User: What is the starting design, and how does it sit on its target?

Advisor: It is a nanobody against small nuclear ribonucleoprotein F. Every structure and outcome here comes from computer prediction, with no experiment to confirm it.

Target sequence: EDPRNLPLNPKPFLNGLTGKPVMVKLKWGMEYKGYLVSVDGYMNMQLANTEEYIDGALSGHLGEVLIRCNNVLYIRGVEEEEEDGEMRE

Starting nanobody: EVQLVESGGGLVQPGGSLRLSCAASGRINSSYLMAWFRQAPGQEREFVAGISWNGDLTLYADSVRGRFTNSRDNSKNTLYLQMNSLRAEDTAVYYCAARETRGDVIVLNSEQYPYWGQGTLVTVSS

Modelled complex:
């Protein structure tokens, strides 16, 4: 889901992801996996424990980052490599 | 190569203002993220404000939001930090830092910045 959709206030959707692991993909192909810490009034997102992925490969551990929402292609919640509805493992 | 030189620190009364400068040399462009950090005695280095070199993305720590403003002077290749309504807790050595960015993000972790200026002391005291 794209936080840049023009609902009256998309911030409640992003607030529902706060404290959870997310994957953020930018328009430029980079991906950032981390915990959503906060969303400001301009819909910029602060992530913690953030890993940067370029072309699917881990590129680095950035720690805390801010991502400008107008560059985001999508954001989604992710599993912590744990089963979440998995039937086998 | 990137070199950063801060200036503008000094002694100021609470409620006063200062403007810090970070003169950048070498090739600074959209490939570089710049940020201000500060370190008070006995404390860890703390993120204050970040700005992309072209000015499109800015972030302020909650403790300074609404009081500090980044700006850029394109003719002098210099970034400024305007500090208003200064408080005693703003007393610190302020550092300009830079890193090459791989995306349009601001990184808050000081350990992720390879380039640092020498620091400029700001003292807020009545």
């Amino acid at each position: 889901e794209d936080p840049r959709n023009l609902p009256l206030n998309p911030k409640p959707f992003l607030n529902g992801l706060t404290g959870k692991p997310v994957m953020v993909k930018l328009k430029w192909g980079m991906e950032y996996k981390g915990y959503l810490v906060s969303v400001d009034g301009y819909m910029n997102m602060q992530l913690a424990n953030t890993e940067e992925y370029i072309d699917g490969a881990l590129s680095g551990h950035l720690g805390e980052v801010l991502i400008r929402c107008n560059n985001v292609l999508y954001i989604r919640g992710v599993e912590e490599e744990e089963e979440d509805g998995e039937m086998r493992e | 190569e990137v070199q950063l030189v801060e200036s503008g620190g000094g002694l100021v009364q609470p409620g006063g203002s200062l403007r810090l400068s970070c003169a950048a040399s070498g090739r600074i462009n959209s490939s570089y993220l710049m940020a201000w950090f500060r370190q008070a005695p006995g404390q860890e280095r703390e993120f204050v404000a970040g700005i992309s070199w072209n000015g499109d993305l800015t972030l302020y720590a909650d403790s300074v939001r609404g009081r500090f403003t980044n700006s850029r002077d394109n003719s002098k290749n210099t970034l400024y930090l305007q500090m208003n309504s200064l408080r005693a807790e703003d007393t610190a050595v302020y550092y300009c830092a830079a890193r090459e960015t791989r995306g349009d993000v601001i990184v808050l972790n000081s350990e992720q910045y390879p380039y640092w200026g020498q620091g400029t002391l700001v003292t807020v005291s009545s």

Numbering is sequential along each chain. The binder's CDR3 loop runs beside a target strand, with Ile106 and Leu108 making backbone hydrogen bonds to target Leu66 and Glu64. Binder Val105 packs against target Tyr32 and Ile67, while binder Asp104 and Gln112 hydrogen-bond to target Asn71 and His61. From CDR2, Asp56 and Leu57 meet target Arg68, and Leu59 rests on target Leu66.

User: How does a variant with p.Leu57Glu, p.Arg99Leu and p.Val107His rank against the starting design?

Advisor: Far below it, with no reliable pose predicted. Binder Leu57 packs against target Arg68, while binder Arg99 and Val107 only graze the target. Glutamate might seem a natural partner for arginine, but the three effects cannot be separated.

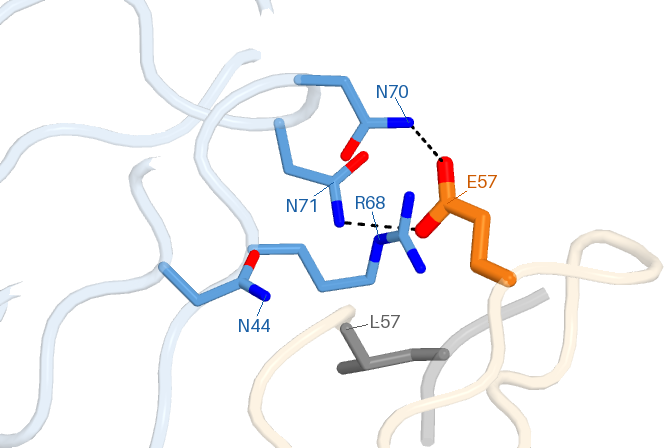
The p.Leu57Glu site near target Asn44, Arg68 and Asn71, with the old side chain gray, the new one orange and target residues blue. Here and below, any dashes link polar atoms that lie close in one sampled model; the discussion ignores those that don't recur across predictions.

User: With p.Asp56Glu and p.Leu57Ile, does the nanobody hold on as well?

Advisor: No, it is predicted to hold less well, and its placement is uncertain. Both substitutions are conservative, but a longer acid or a differently branched neighbor may disturb the hydrogen bond and packing at target Arg68.

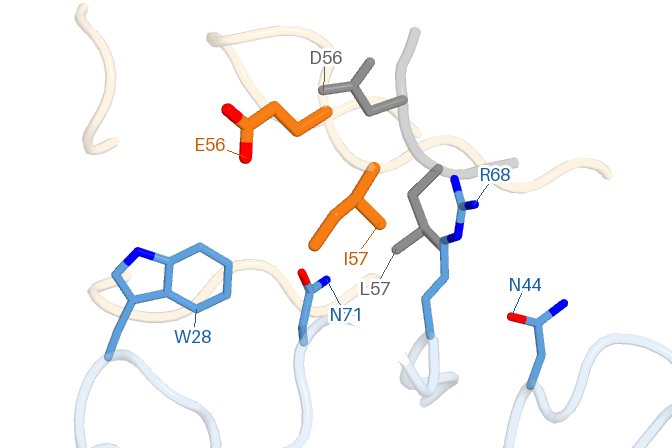
The p.Asp56Glu and p.Leu57Ile sites with target Trp28, Asn44 and Arg68.

User: Does combining p.Asp56Trp, p.Leu57Glu and p.Val107Phe sacrifice binding strength?

Advisor: Yes, the predicted loss is large. Both CDR2 contacts with target Arg68 are altered, and a ring replaces a valine that skims target Leu62, Glu64 and Val65. Without a dependable pose, no single cause emerges.

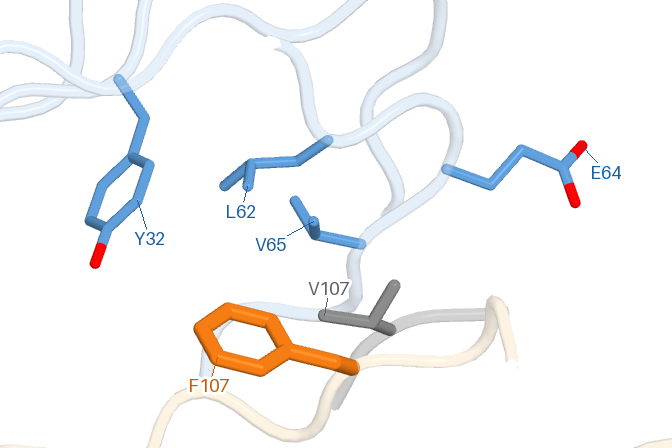
The p.Val107Phe site with target Tyr32, Leu62, Glu64 and Val65.

User: Where does p.Ile106Arg rank?

Advisor: Below the running best, still the starting design, in the predictions. Binder Ile106 bonds to target Leu66 through its backbone, which arginine could also do, yet no clear pose forms. Isoleucine's preference for strand geometry may help hold that backbone in place.

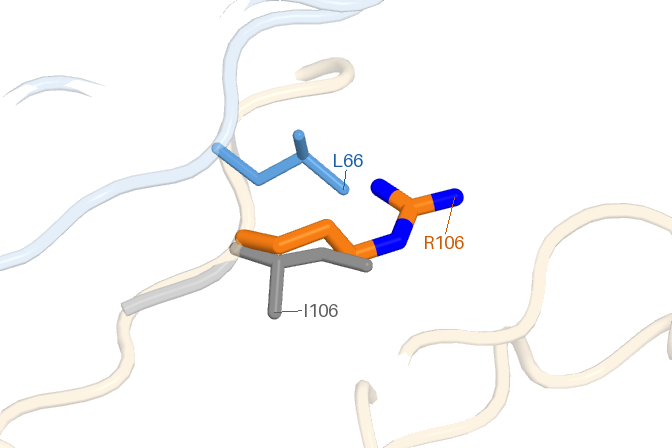
The p.Ile106Arg site with target Leu66.

User: Is the hold maintained with p.Asp56Ser and p.Asn109His?

Advisor: No, the modelled hold weakens and the pose is unresolved. Serine removes a negative charge beside target Arg68, while binder Asn109 only brushes target Leu62 through Glu64. Either substitution could be responsible.

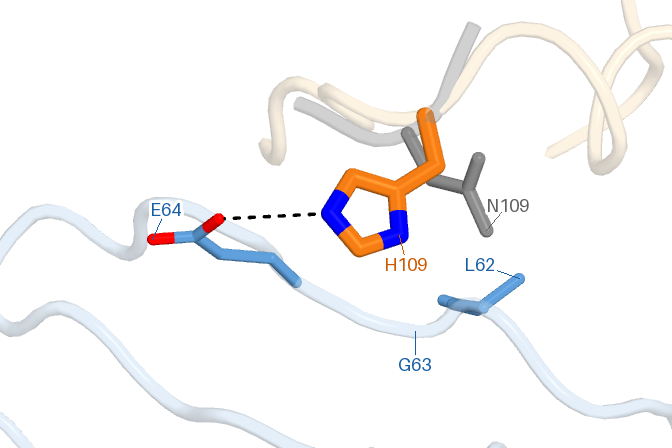
The p.Asn109His site with target Leu62, Gly63 and Glu64.

User: Does p.Gln112Asn cost any strength?

Advisor: No, predicted strength is about the same. Binder Gln112 hydrogen-bonds to the backbone of target His61 and packs on target Leu62. The shorter asparagine bonds to that leucine's backbone instead, apparently a fair exchange. The running best keeps glutamine.

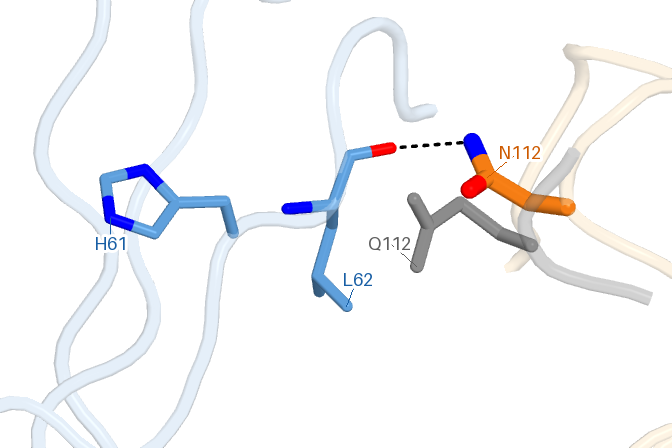
The p.Gln112Asn site with target His61 and Leu62.

User: How does p.Val105Trp compare with the running best?

Advisor: It is predicted to fall far below. Binder Val105 nestles against target Tyr32 and Ile67, whereas the tryptophan variant finds no convincing pose. This hydrophobic patch probably lacks room for a double ring.

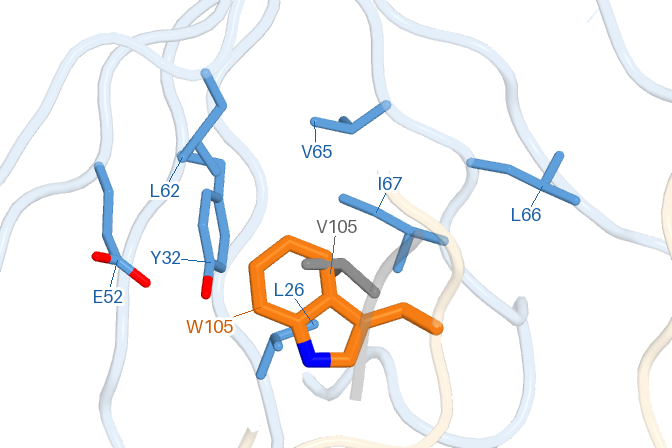
The p.Val105Trp site with target Tyr32, Val65 and Ile67.

User: Does a variant with p.Leu57Tyr, p.Gly103Gln and p.Leu108Val hold as well?

Advisor: No, it is expected to hold less well, with no trustworthy placement. It changes the packing on target Arg68, adds a side chain near target Met30 and Tyr32, and shortens the leucine lying on target Glu64 and Val65. Their contributions remain entangled.

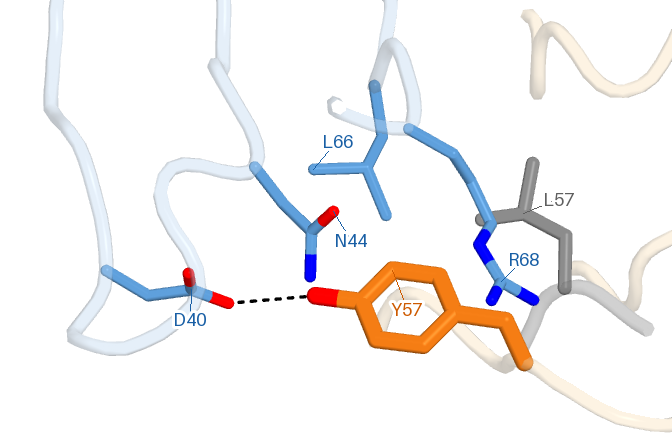
The p.Leu57Tyr site with target Asp40, Asn44, Leu66 and Arg68.

User: Do p.Arg102Phe, p.Gly103Leu and p.Leu108Trp give up strength?

Advisor: Yes, a great deal by prediction, and no firm pose remains. Binder Arg102 and Gly103 lightly touch target Met30, and binder Leu108 pairs with the target strand. The new hydrophobic bulk may crowd CDR3.

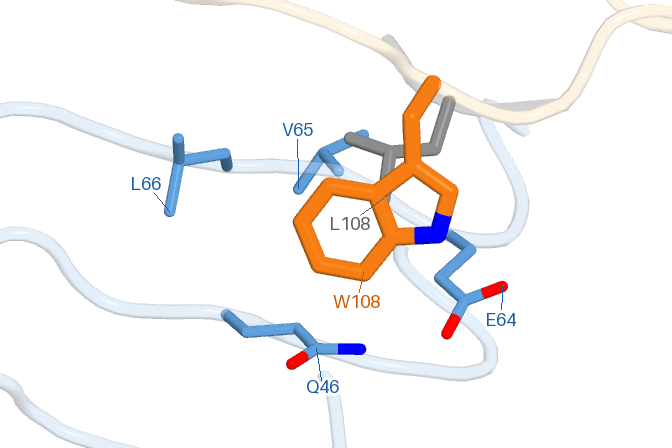
The p.Leu108Trp site with target Gln46, Glu64, Val65 and Leu66.

User: Where does p.Gly103Ile rank on its own?

Advisor: Far below the running best, with no settled pose predicted. Binder Gly103 only grazes target Met30 and Tyr32, so little direct contact is at stake. The loop may need glycine's small size or unusual backbone freedom.

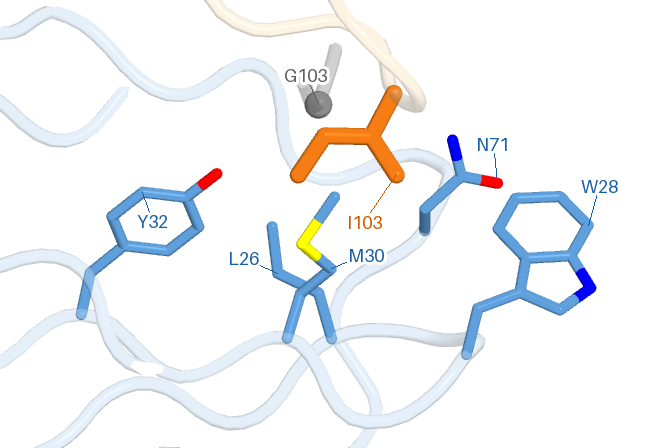
The p.Gly103Ile site with target Leu26, Trp28, Met30 and Tyr32.

User: With p.Ser30Asp, p.Leu57Phe and p.Leu59Met, does it hold as well?

Advisor: Yes, and the predicted hold is better, so this variant becomes the running best. Binder Phe57 keeps the packing on target Arg68, and binder Met59 reaches target Asn44 as well as Leu66. Binder position 30, in CDR1, makes no lasting contact before or after. Broader CDR2 packing could explain the gain, though no substitution is isolated.

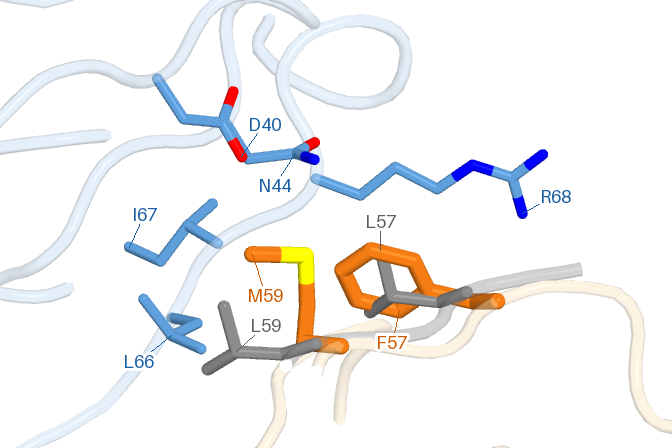
The p.Leu57Phe and p.Leu59Met sites with target Asn44, Leu66 and Arg68.

User: Does p.Phe57Ile then sacrifice strength?

Advisor: No, computed strength is roughly preserved. Isoleucine also packs on target Arg68, suggesting that a ring is optional. Elsewhere, binder Asn109 gains a hydrogen bond to the backbone of target Glu64, while binder Asp104 loses its bond to target Asn71. Phe57 stays in the running best.

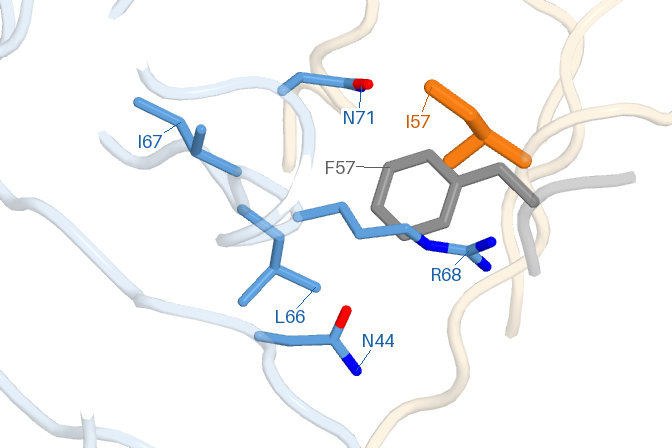
The p.Phe57Ile site with target Asn44, Leu66 and Arg68.

User: How does a variant with p.Gly103Val, p.Ile106Arg and p.Gln112Leu rank?

Advisor: Far below the running best, with no credible pose computed. It alters two CDR3 positions already sensitive to single substitutions, and leucine's side chain cannot make the hydrogen bond from binder Gln112 to target His61.

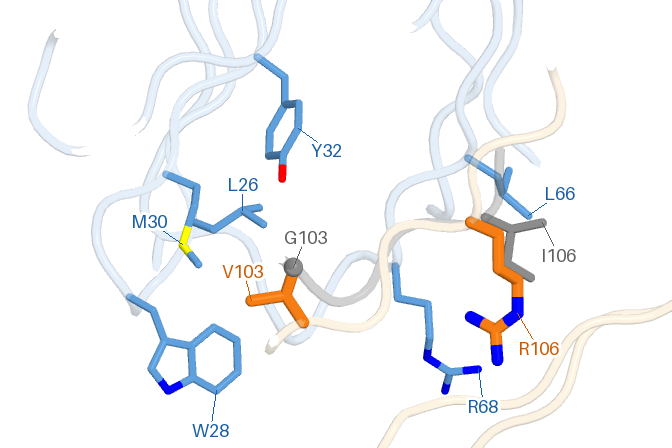
The p.Gly103Val and p.Ile106Arg sites with target Met30, Tyr32 and Leu66.

User: Is the hold as good with p.Gly103Tyr, p.Val105Trp and p.Leu108Ile?

Advisor: No, it is predicted to be much poorer, with uncertain placement. Large rings replace the glycine and valine near target Tyr32, and the leucine on target Glu64 through Leu66 changes shape. The tryptophan alone is damaging in the starting design, so this says little about the isoleucine.

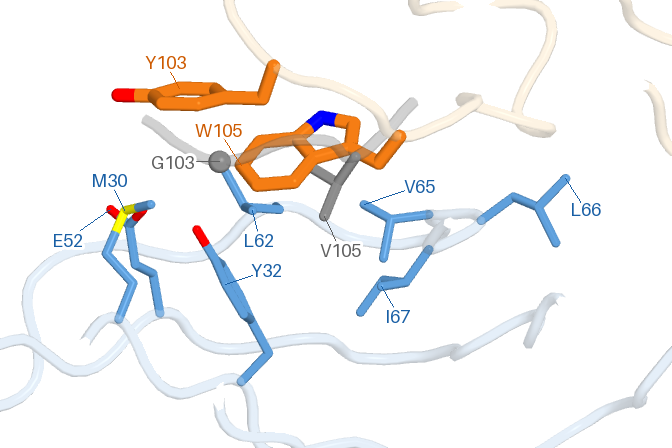
The p.Gly103Tyr and p.Val105Trp sites with target Met30, Tyr32 and Ile67.

User: Does p.Ser52Asn trade away any strength?

Advisor: No, predicted strength improves greatly, making this the running best. In CDR2, Ser52 has no steady target contact, and asparagine only just reaches target Arg68. The hydrogen bond to target Asn71 shifts from binder Asp104 to the backbone of binder Gly103. These small changes hardly explain the gain, though the loops may sit more favorably.

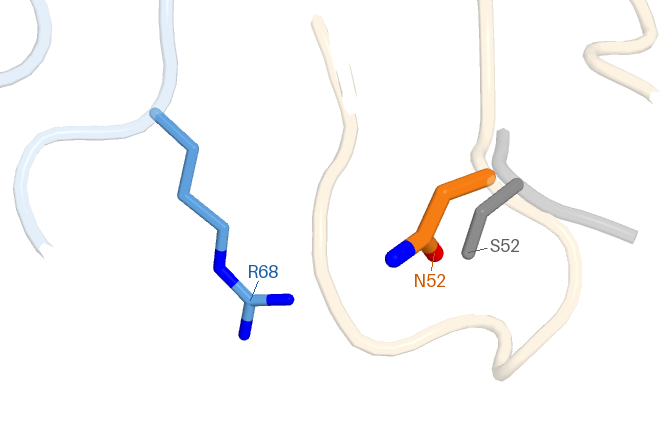
The p.Ser52Asn site with target Arg68.

User: Where do p.Asp56His, p.Ile106Ser and p.Leu108Asn together rank?

Advisor: Far below the running best, with no secure pose predicted. Binder Asp56 now forms a salt bridge with target Arg68, which histidine cannot replace. The other substitutions put small polar side chains at the positions pairing with target Leu66 and Glu64, possibly loosening that strand.

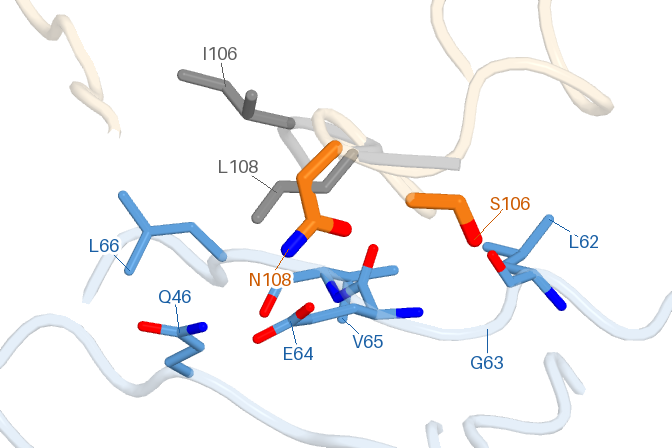
The p.Ile106Ser and p.Leu108Asn variant laid onto the earlier design's pose, with target Glu64, Val65 and Leu66.

User: With p.Asn54Asp and p.Asn109Lys, does it hold as well?

Advisor: Yes, and better in the prediction, so both are kept. Binder position 54 still makes no stable contact, and binder Lys109, like the asparagine, only brushes the target around Leu62 and Glu64. Elsewhere, binder Asp56 and Asp104 gain backbone hydrogen bonds with target Arg68, and Asp104 takes back the bond to target Asn71 from binder Gly103. The benefit may be indirect, and neither substitution can be credited alone.

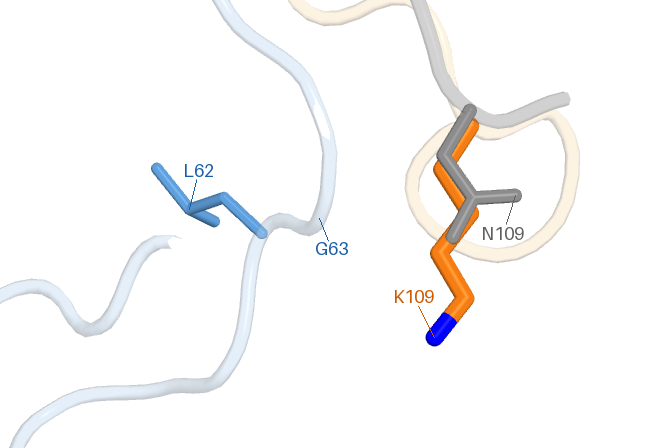
The p.Asn109Lys site with target Leu62 and Gly63.

User: Which design is best overall?

Advisor: This latest one, carrying p.Ser30Asp, p.Ser52Asn, p.Asn54Asp, p.Leu57Phe, p.Leu59Met and p.Asn109Lys. It is predicted to bind far better than the starting design, with a confidently modelled interface.

Final nanobody: EVQLVESGGGLVQPGGSLRLSCAASGRINDSYLMAWFRQAPGQEREFVAGINWDGDFTMYADSVRGRFTNSRDNSKNTLYLQMNSLRAEDTAVYYCAARETRGDVIVLKSEQYPYWGQGTLVTVSS

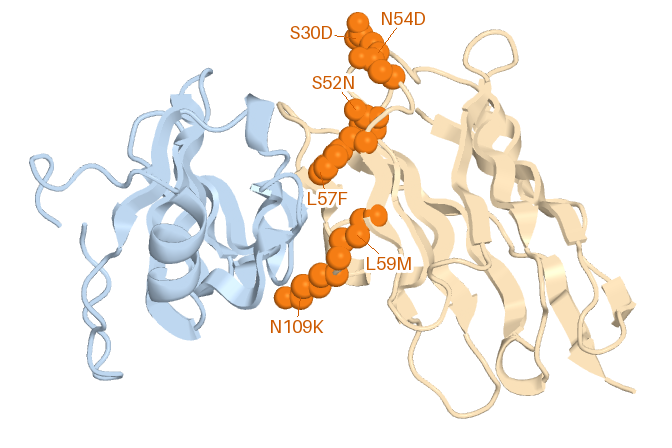
The whole final complex, with the target pale blue, the binder pale orange and side chains that differ from the start as orange spheres.

User: What does this target want from a binder?

Advisor: The predictions favor a CDR3 that pairs its backbone with target Glu64, Leu66 and Arg68, using binder Leu108, Ile106 and Asp104. They favor glycine at binder position 103, a compact hydrophobic residue at 105 against target Tyr32 and Ile67, and either glutamine or asparagine at 112.

Target Arg68 is the other focus, making salt bridges with binder Asp56 and Asp104. Around it, the predictions favor asparagine at binder position 52, phenylalanine or isoleucine at 57, and methionine at 59 against target Leu66, though methionine's benefit is never isolated.

The clearest things to avoid are bulk at binder position 103, tryptophan at 105 and arginine at 106. Replacing binder Asp56 or Leu108 also accompanies predicted losses, but always alongside other substitutions, so that warning is less certain.